# A nanobody against a VRR-NUC domain protein

The target is a VRR-NUC domain-containing protein from a marine sediment metagenome: MATSKLREKQVEARIVKRAREHGGTAYKFTSPGRRAVPDRILVVPCFDMIPFVEAKRPGEVPTPSQEREHKKLRNAGAVVFVVDTYEKIDWMFEQLCNGACK

The starting binder is a nanobody of 117 residues: QVQLQESGGGLVQAGGSLRLSCAASGSISSIDAMGWYRQAPGKQRELVAVIAGRSTRYADSVKGRFTISRDNAKNTVYLQMDSLRPEDTAVYYCNAFVSGSDAGVYWGQGTQVTVSS

Modelled complex:
């Protein structure tokens, strides 16, 4: 009940916390002139990649302009995750940072 | 709703090869990552390989023998398994990390791989 009503800031804060716990940083990402870029870049030692991450409230989806920007990034070979729950965030870290979960 | 269907499992002799496929269908906005896990009898499910964008990652036990790949146009992930060993015997599951209106982590039903000596 209460967890299903998470705000976007709480979802984003979990991303920041998980990155710190794994010895990394979730950098705020901005691009002048491009408003719909993902919220953060994850630089985490146990990742073999540097993904972009978009945080949303539970059940919310990227806006049309965000979807277009995410598509451009993905087509260029970037990884973009859209996460809206603590479970999805934890799964993302588990998949990218092998050995943290058994 | 997203459905994942594995195929390509079967019986193979040690040293042989198999190629697993996993096709995603349904209302798919974007698949951020796909992967393969396996579970042998009496053991916990373990990661085999994951692909996200152009990055791949493998369990140590399969590096150099297994190759994960993806056909984005078909929303399909593959696992090429070479130099198979009896200890690779397991049910192989695919999963997908999906974004958009059908966001979630989805799992297939599994496909049996049996490697005989």
């Amino acid at each position: 009940m209460a967890t299903s009503k998470l705000r976007e800031k709480q979802v984003e804060a979990r991303i920041v916390k998980r990155a710190r716990e794994h010895g990394g940083t979730a950098y705020k990402f901005t691009s002048p002139g491009r408003r719909a870029v993902p919220d953060r870049i994850l630089v985490v030692p146990c990742f073999d990649m540097i993904p972009f991450v978009e945080a949303k409230r539970p059940g919310e989806v990227p806006t049309p302009s965000q979807e277009r920007e995410h598509k451009k990034l993905r087509n260029a070979g970037a990884v973009v995750f859209v996460v809206d729950t603590y479970e999805k965030i934890d799964w993302m870290f588990e998949q990218l940072c092998n050995g943290a979960c058994k | 709703q997203v459905q994942l269907q594995e195929s390509g499992g079967g019986l193979v002799q040690a040293g042989g090869s198999l190629r697993l496929s996993c096709a995603a269908s349904g209302s798919i906005s974007s698949i951020d990552a796909m992967g393969w896990y396996r579970q042998a009898p009496g053991k916990q499910r373990e990661l085999v390989a994951v692909i996200a964008g152009r990055s791949t990652r493998y369990a140590d036990s399969v590096k150099g023998r297994f190759t994960i790949s993806r056909d984005n146009a078909k929303n399909t992930v593959y696992l090429q398994m070479d130099s198979l060993r009896p200890e690779d015997t397991a049910v192989y599951y695919c999963n997908a990390f999906v974004s958009g209106s059908d966001a979630g982590v989805y799992w297939g039903q599994g496909t049996q791989v049996t490697v005989s000596s």

Numbering runs sequentially along each chain, not by an antibody scheme. All structures and binding effects here are model predictions, and experiments might show something different.

The site on the target includes a strand (Val79 to Val82), helical residues (Arg74, Lys88, Trp91, Gln95 and Leu96) and nearby loops. The nanobody's CDR1 meets Arg74 and the strand, CDR2 reaches Met49 and Leu96, and CDR3 lies across Phe81, Lys88 and Trp91.

Each variant is made from, and compared with, the best design so far, called the template. Edited residues always belong to the binder, and the partners they contact belong to the target.

## Ala103 to Ser

Ala103, in CDR3, only grazes the target's Lys88. With serine installed, the binder is predicted to be superior, and this variant becomes the template.

Ser103 hydrogen-bonds to Asp84 and Lys88. A hydroxyl adds little bulk and can both donate and accept hydrogen bonds, which probably suits these oppositely charged neighbours.

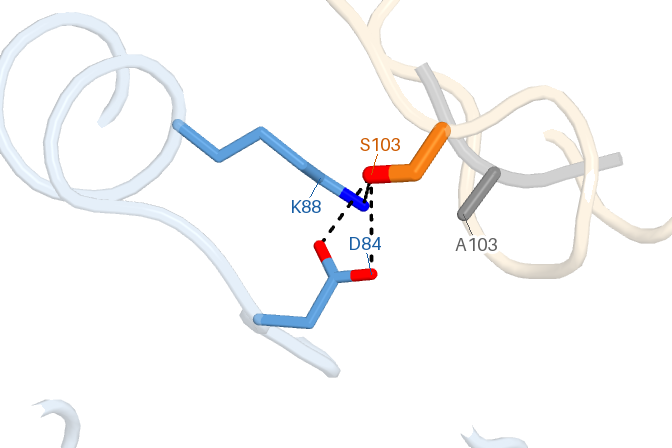
Ala103 to Ser near Asp84 and Lys88, with the old side chain in gray, the new one in orange and target residues in blue. Throughout, dashed lines are the polar contacts of just the one model drawn; the discussion ignores those that don't recur across predictions.

## Ala52 to Ser and Phe97 to Glu

Ala52, in CDR2, rests against Val79, while Phe97, in CDR3, contacts Val83, Lys88, Trp91 and Met92. The predicted verdict on the pair is a neutral change, so the template stays.

Ser52 has no lasting partner, and Glu97 hydrogen-bonds to Trp91 and Gln95. The binder repositions, and its Asp32 leaves Arg74 and Phe81 for a salt bridge with Lys88. Gains and losses may simply cancel.

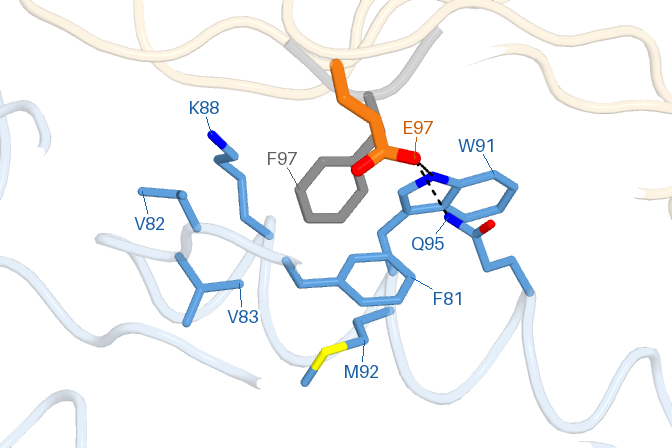
Phe97 to Glu, with target residues including Lys88, Trp91 and Gln95.

## Ala52 to Ile

Here Ala52, the neighbour of the target's Val79, changes alone. On this prediction, isoleucine would leave binding about the same, and it is not kept.

Ile52 reaches Met49, Val79, Phe81 and Leu96, a fitting hydrophobic patch. However, the binder's Tyr37, Ser55 and Asn95 lose packing contacts, which may offset the gain.

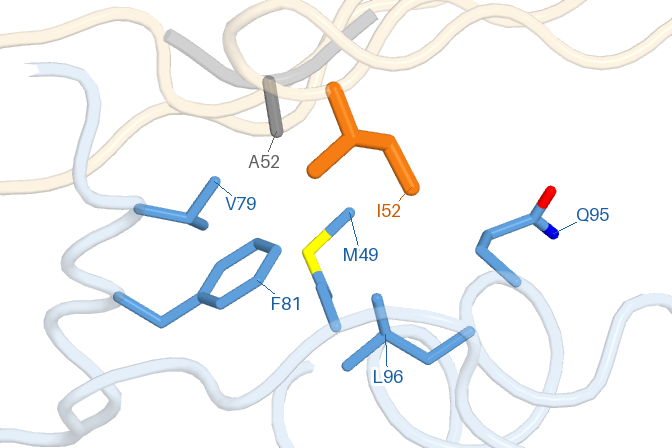
Ala52 to Ile among Met49, Val79, Phe81 and Leu96.

## Arg54 to Glu

Arg54, in CDR2, lightly brushes Ala76 and Gly77. With glutamate installed, the binder is expected to be inferior, and the edit is dropped.

The model cannot place this variant reliably, so there are no new contacts to read. Reversing the charge may be unfavourable at the end of a target helix, where backbone carbonyls tend to be exposed, but that is conjecture.

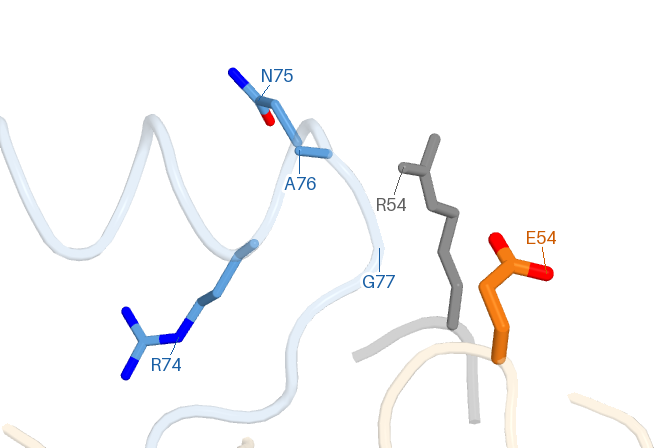
Arg54 to Glu beside Arg74, Asn75, Ala76 and Gly77.

## Asn95 to Val

Asn95, at the base of CDR3, lies against Trp91. In predicted terms, valine is a setback, and the template keeps asparagine.

Again, no trustworthy binding arrangement emerges. Valine's branched shape or its lack of a polar group could be responsible, but the contacts cannot tell us.

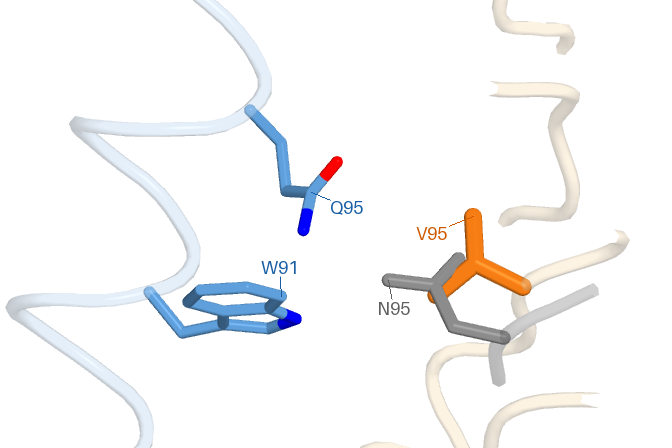
Asn95 to Val near Trp91 and Gln95.

## Phe97 to Asp

Phe97 spreads its ring across Val83, Lys88, Trp91 and Met92. On this prediction, aspartate would make binding far stronger, and the variant becomes the template.

Asp97 forms a salt bridge with Lys88, hydrogen-bonds to Gln95 and still touches Trp91. The binder's Tyr37 switches from Gln95 to Trp91, and its Asn95 gains a hydrogen bond to Trp91. A short carboxylate seems to suit the polar groups here better than a ring does. Glu97 made no such salt bridge, so length may matter, although that variant also carried Ser52.

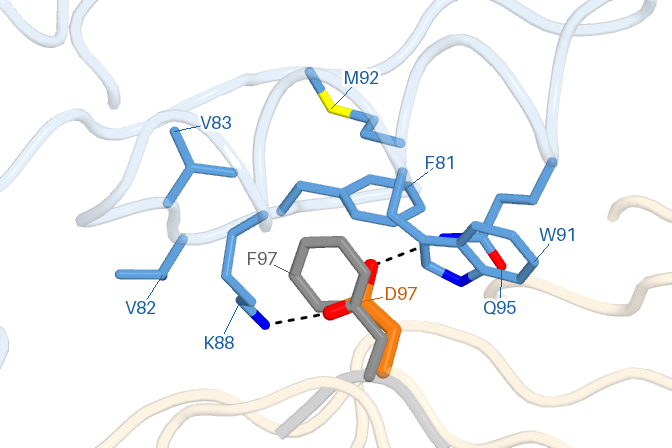
Phe97 to Asp, with target residues including Lys88, Trp91 and Gln95.

## Ser55 to Arg

Ser55, in CDR2, sits against Met49. With arginine installed, the modelled binder is roughly equivalent, so serine stays.

Arg55 touches Val79 as well as Met49 but forms no salt bridge with the target's Asp48. The extra contact may only just repay the cost of restraining a long, flexible side chain.

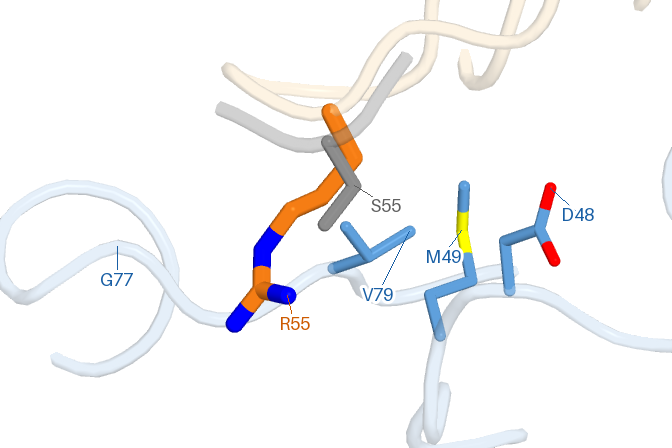
Ser55 to Arg near Asp48, Met49, Gly77 and Val79.

## Asp32 to Asn and Arg57 to Ser

Asp32, in CDR1, makes a salt bridge with Arg74, touches Phe81 and hydrogen-bonds to the Val82 backbone. Arg57, in CDR2, lies against Leu96 and bonds to its backbone. Together, the edits are a predicted setback, and neither is kept.

Asn32 retains Phe81 and a hydrogen bond to Arg74, but loses the charge pairing and the Val82 bond. Ser57 touches Asn98 instead of Leu96, and the binder settles differently. Either edit could account for the decline.

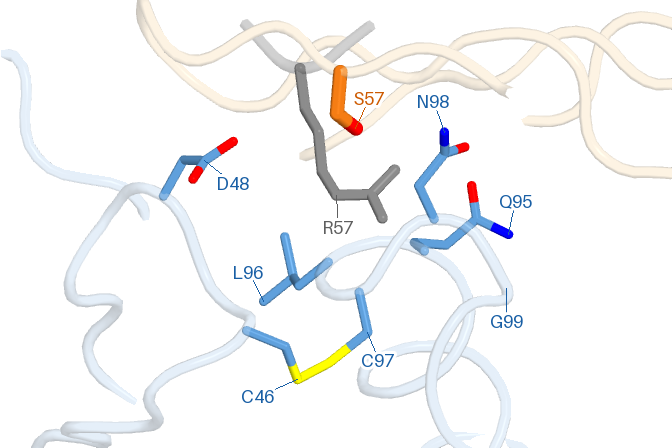
Arg57 to Ser, with target residues including Asp48, Leu96 and Asn98.

## Asp32 to Ile and Ala33 to Val

Asp32 engages Arg74, Phe81 and the Val82 backbone, and its neighbour Ala33 also touches Phe81. On this prediction, the pair would make binding weaker, so the template stands.

Ile32 lies against Arg74 and Phe81, and Val33 reaches Phe81 and Trp91. The added hydrophobic contact apparently fails to replace aspartate's polar bonds, though crowding by valine could also contribute.

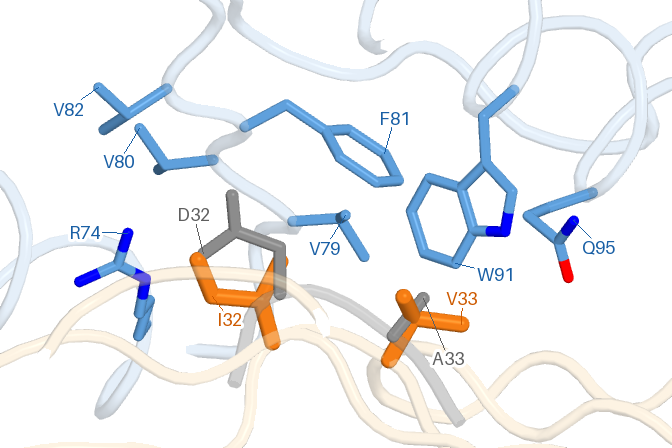
Asp32 to Ile and Ala33 to Val, with target residues including Arg74, Phe81, Val82 and Trp91.

## Gly53 to Asn and Val105 to Ile

Gly53, in CDR2, scarcely reaches Val79, and Val105, in CDR3, rests on Trp91. With both edits installed, the binder is predicted to be superior, and both enter the template.

Asn53 hydrogen-bonds to the backbone of Arg74, Gly77 and Ala78, as an amide is well suited to do where a helix gives way to a loop. Ile105 keeps Trp91 and extends to Glu87 and Lys88. Both changes look useful, and their shares of the gain cannot be separated.

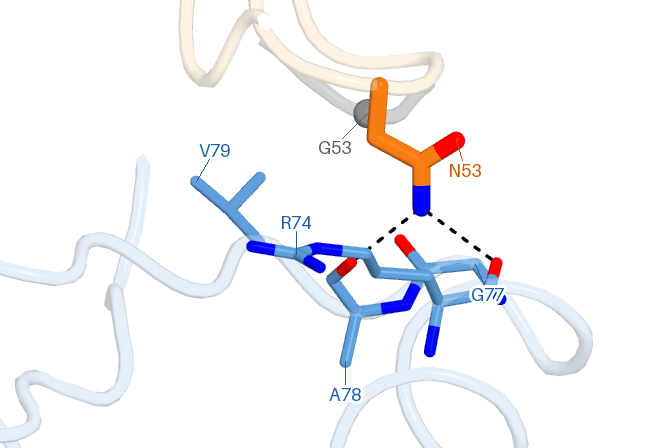
Gly53 to Asn beside Arg74, Gly77, Ala78 and Val79.

## Asp32 to Glu

Asp32 still links Arg74, Phe81 and the Val82 backbone. The computed verdict on lengthening it to glutamate is a setback, and aspartate stays.

Glu32 preserves all these interactions, while the binder's Ala52 loses touch with Phe81. The contacts explain little, but the extra methylene may strain a close fit. Keeping the charge does not appear to be enough.

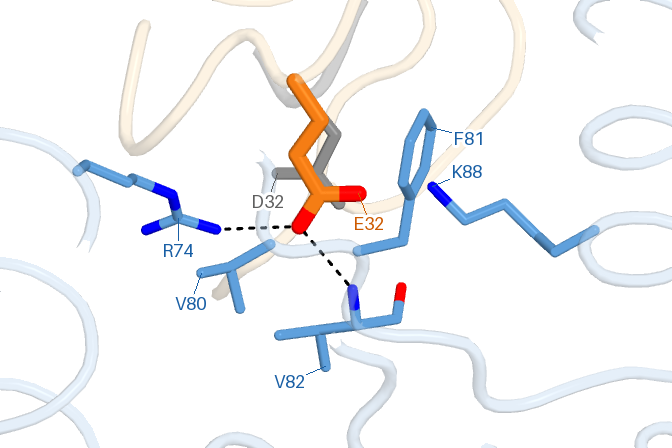
Asp32 to Glu, with target residues including Arg74, Phe81 and Val82.

## Ala33 to Ser and Asn53 to Asp

Ala33 touches Phe81, and Asn53 bonds to the backbone of Arg74, Gly77 and Ala78. On this prediction, the two edits would make binding far weaker, and they are discarded.

The binder moves, leaving Ser33 just brushing Trp91 and Asp53 without a stable partner. Its Asp32 also loses Arg74, Phe81 and Val82. Aspartate normally cannot donate hydrogen bonds to backbone carbonyls, which is a plausible cause, but the more polar Ser33 may share responsibility.

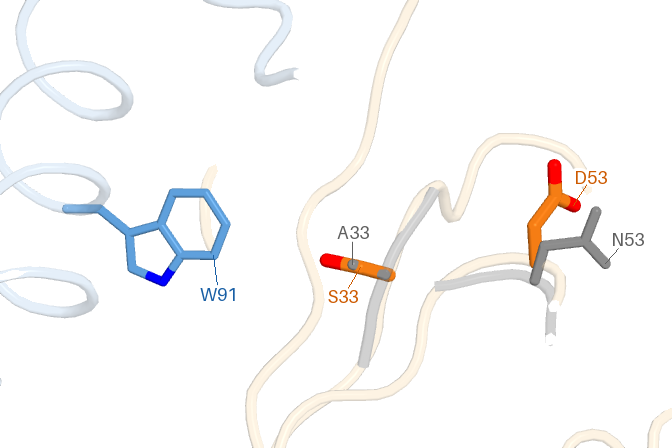
Ala33 to Ser and Asn53 to Asp near Trp91, with the old binder laid onto the new pose.

## Ser30 to Glu

In the template, Ser30 of CDR1 makes only glancing contact with Arg74. With glutamate installed, the binder is expected to be about equivalent, and the edit is not carried forward.

Glu30 does form a salt bridge with Arg74. That arginine already pairs with the binder's Asp32, so another acidic partner may add little.

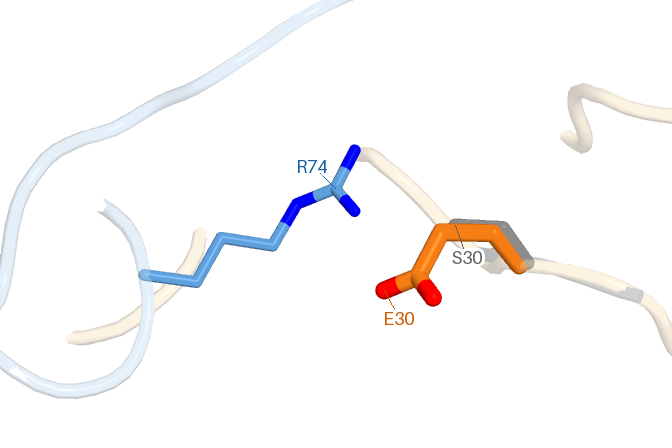
Ser30 to Glu beside Arg74.

## Ser101 to Arg and Gly104 to Thr

In CDR3, Ser101 grazes Val61 and Gly104 grazes Lys88. The prediction for this pair is a large setback, so the template is unchanged.

Arg101 settles against Val61, Thr104 remains marginal, and the binder's Asn95 loses its hydrogen bond to Trp91. These modest changes do not explain so large a drop. The loop may need glycine's flexibility, but neither edit is tested alone.

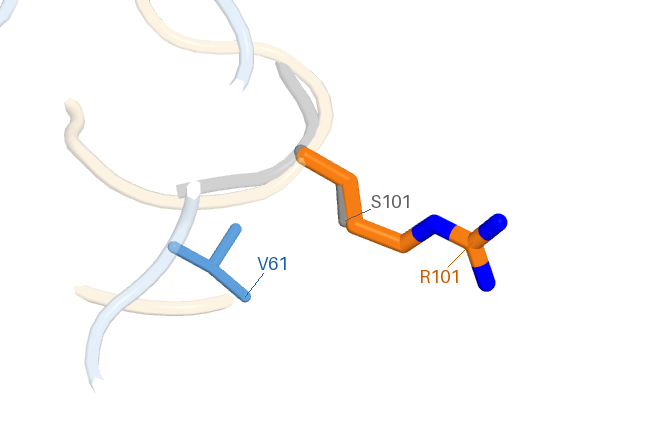
Ser101 to Arg beside Val61.

## Asp97 to Phe and Ser103 to Asn

Asp97 engages Lys88, Trp91 and Gln95, while Ser103 hydrogen-bonds to Asp84. On this prediction, the pair would make binding weaker, and neither edit is kept.

Phe97 recovers broad contact with Phe81, Val83, Lys88, Trp91 and Met92, but gives up the salt bridge. Asn103 bonds to Lys88 instead of Asp84. The result agrees with the earlier preference for Asp97, although Asn103 may also play a part.

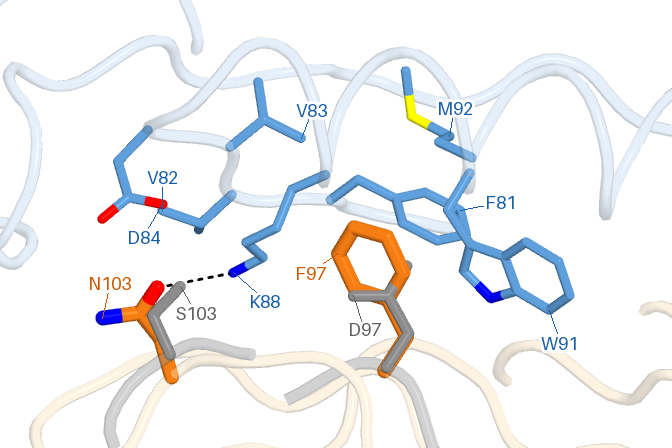
Asp97 to Phe and Ser103 to Asn, with target residues including Asp84, Lys88 and Trp91.

## Asn53 to Gln

Asn53 nestles against Gly77 and Ala78, bonding to their backbone and that of Arg74. With glutamine installed, the binder is predicted to be far inferior, so asparagine stays.

Gln53 hydrogen-bonds only to Arg74. The binder is displaced, and its Asp32 again loses Arg74, Phe81 and Val82. Since the amide is unchanged, the longer side chain probably overshoots a tight site.

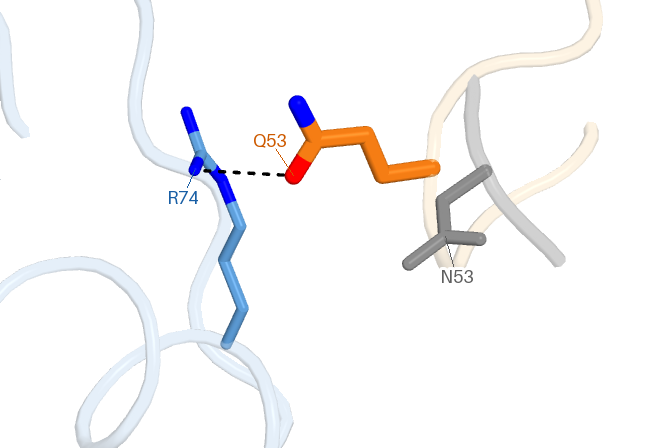
Asn53 to Gln near Arg74, with the old binder laid onto the new pose.

## The resulting design

The best design carries Gly53 to Asn, Phe97 to Asp, Ala103 to Ser and Val105 to Ile. It is predicted to bind far better than the starting nanobody, with a confidently modelled interface.

Its sequence is: QVQLQESGGGLVQAGGSLRLSCAASGSISSIDAMGWYRQAPGKQRELVAVIANRSTRYADSVKGRFTISRDNAKNTVYLQMDSLRPEDTAVYYCNADVSGSDSGIYWGQGTQVTVSS

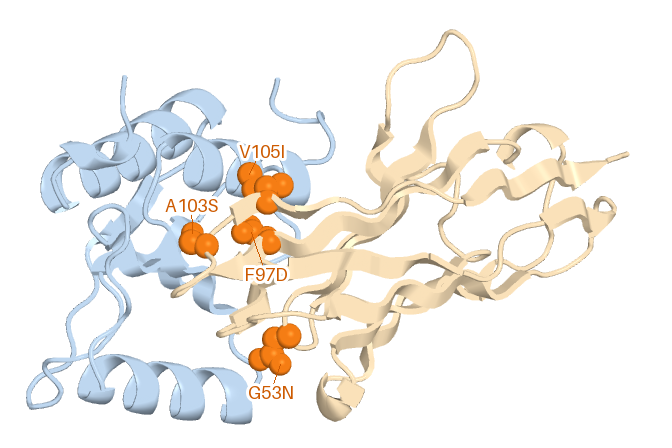
The whole final complex, with the target in pale blue, the binder in pale orange and side chains that differ from the start as orange spheres.

## What this target wants from a binder

The predictions favour short polar side chains, precisely placed. The binder's Asp32 pairs with the target's Arg74 and Val82 backbone, Asn53 fits the backbone of Arg74, Gly77 and Ala78, and Asp97 engages Lys88 and Gln95. Ser103 adds a small hydroxyl beside Asp84.

Around these polar contacts, the binder's Ala33 and Ala52 rest on Phe81, while its Tyr37, Asn95, Ile105 and Trp107 gather around Trp91. Its Arg57 holds the target's Cys46, Asp48, Leu96 and Asn98, though its contribution is never isolated.

The predictions argue against lengthening binder residues 32 or 53, restoring phenylalanine at 97, or introducing Glu54 or Val95. They also disfavour the combination of Arg101 and Thr104. Extra bulk at 52 or 55 and an extra acid at 30 add contacts without a clear predicted gain, so fit appears to matter more here than the amount of surface touched.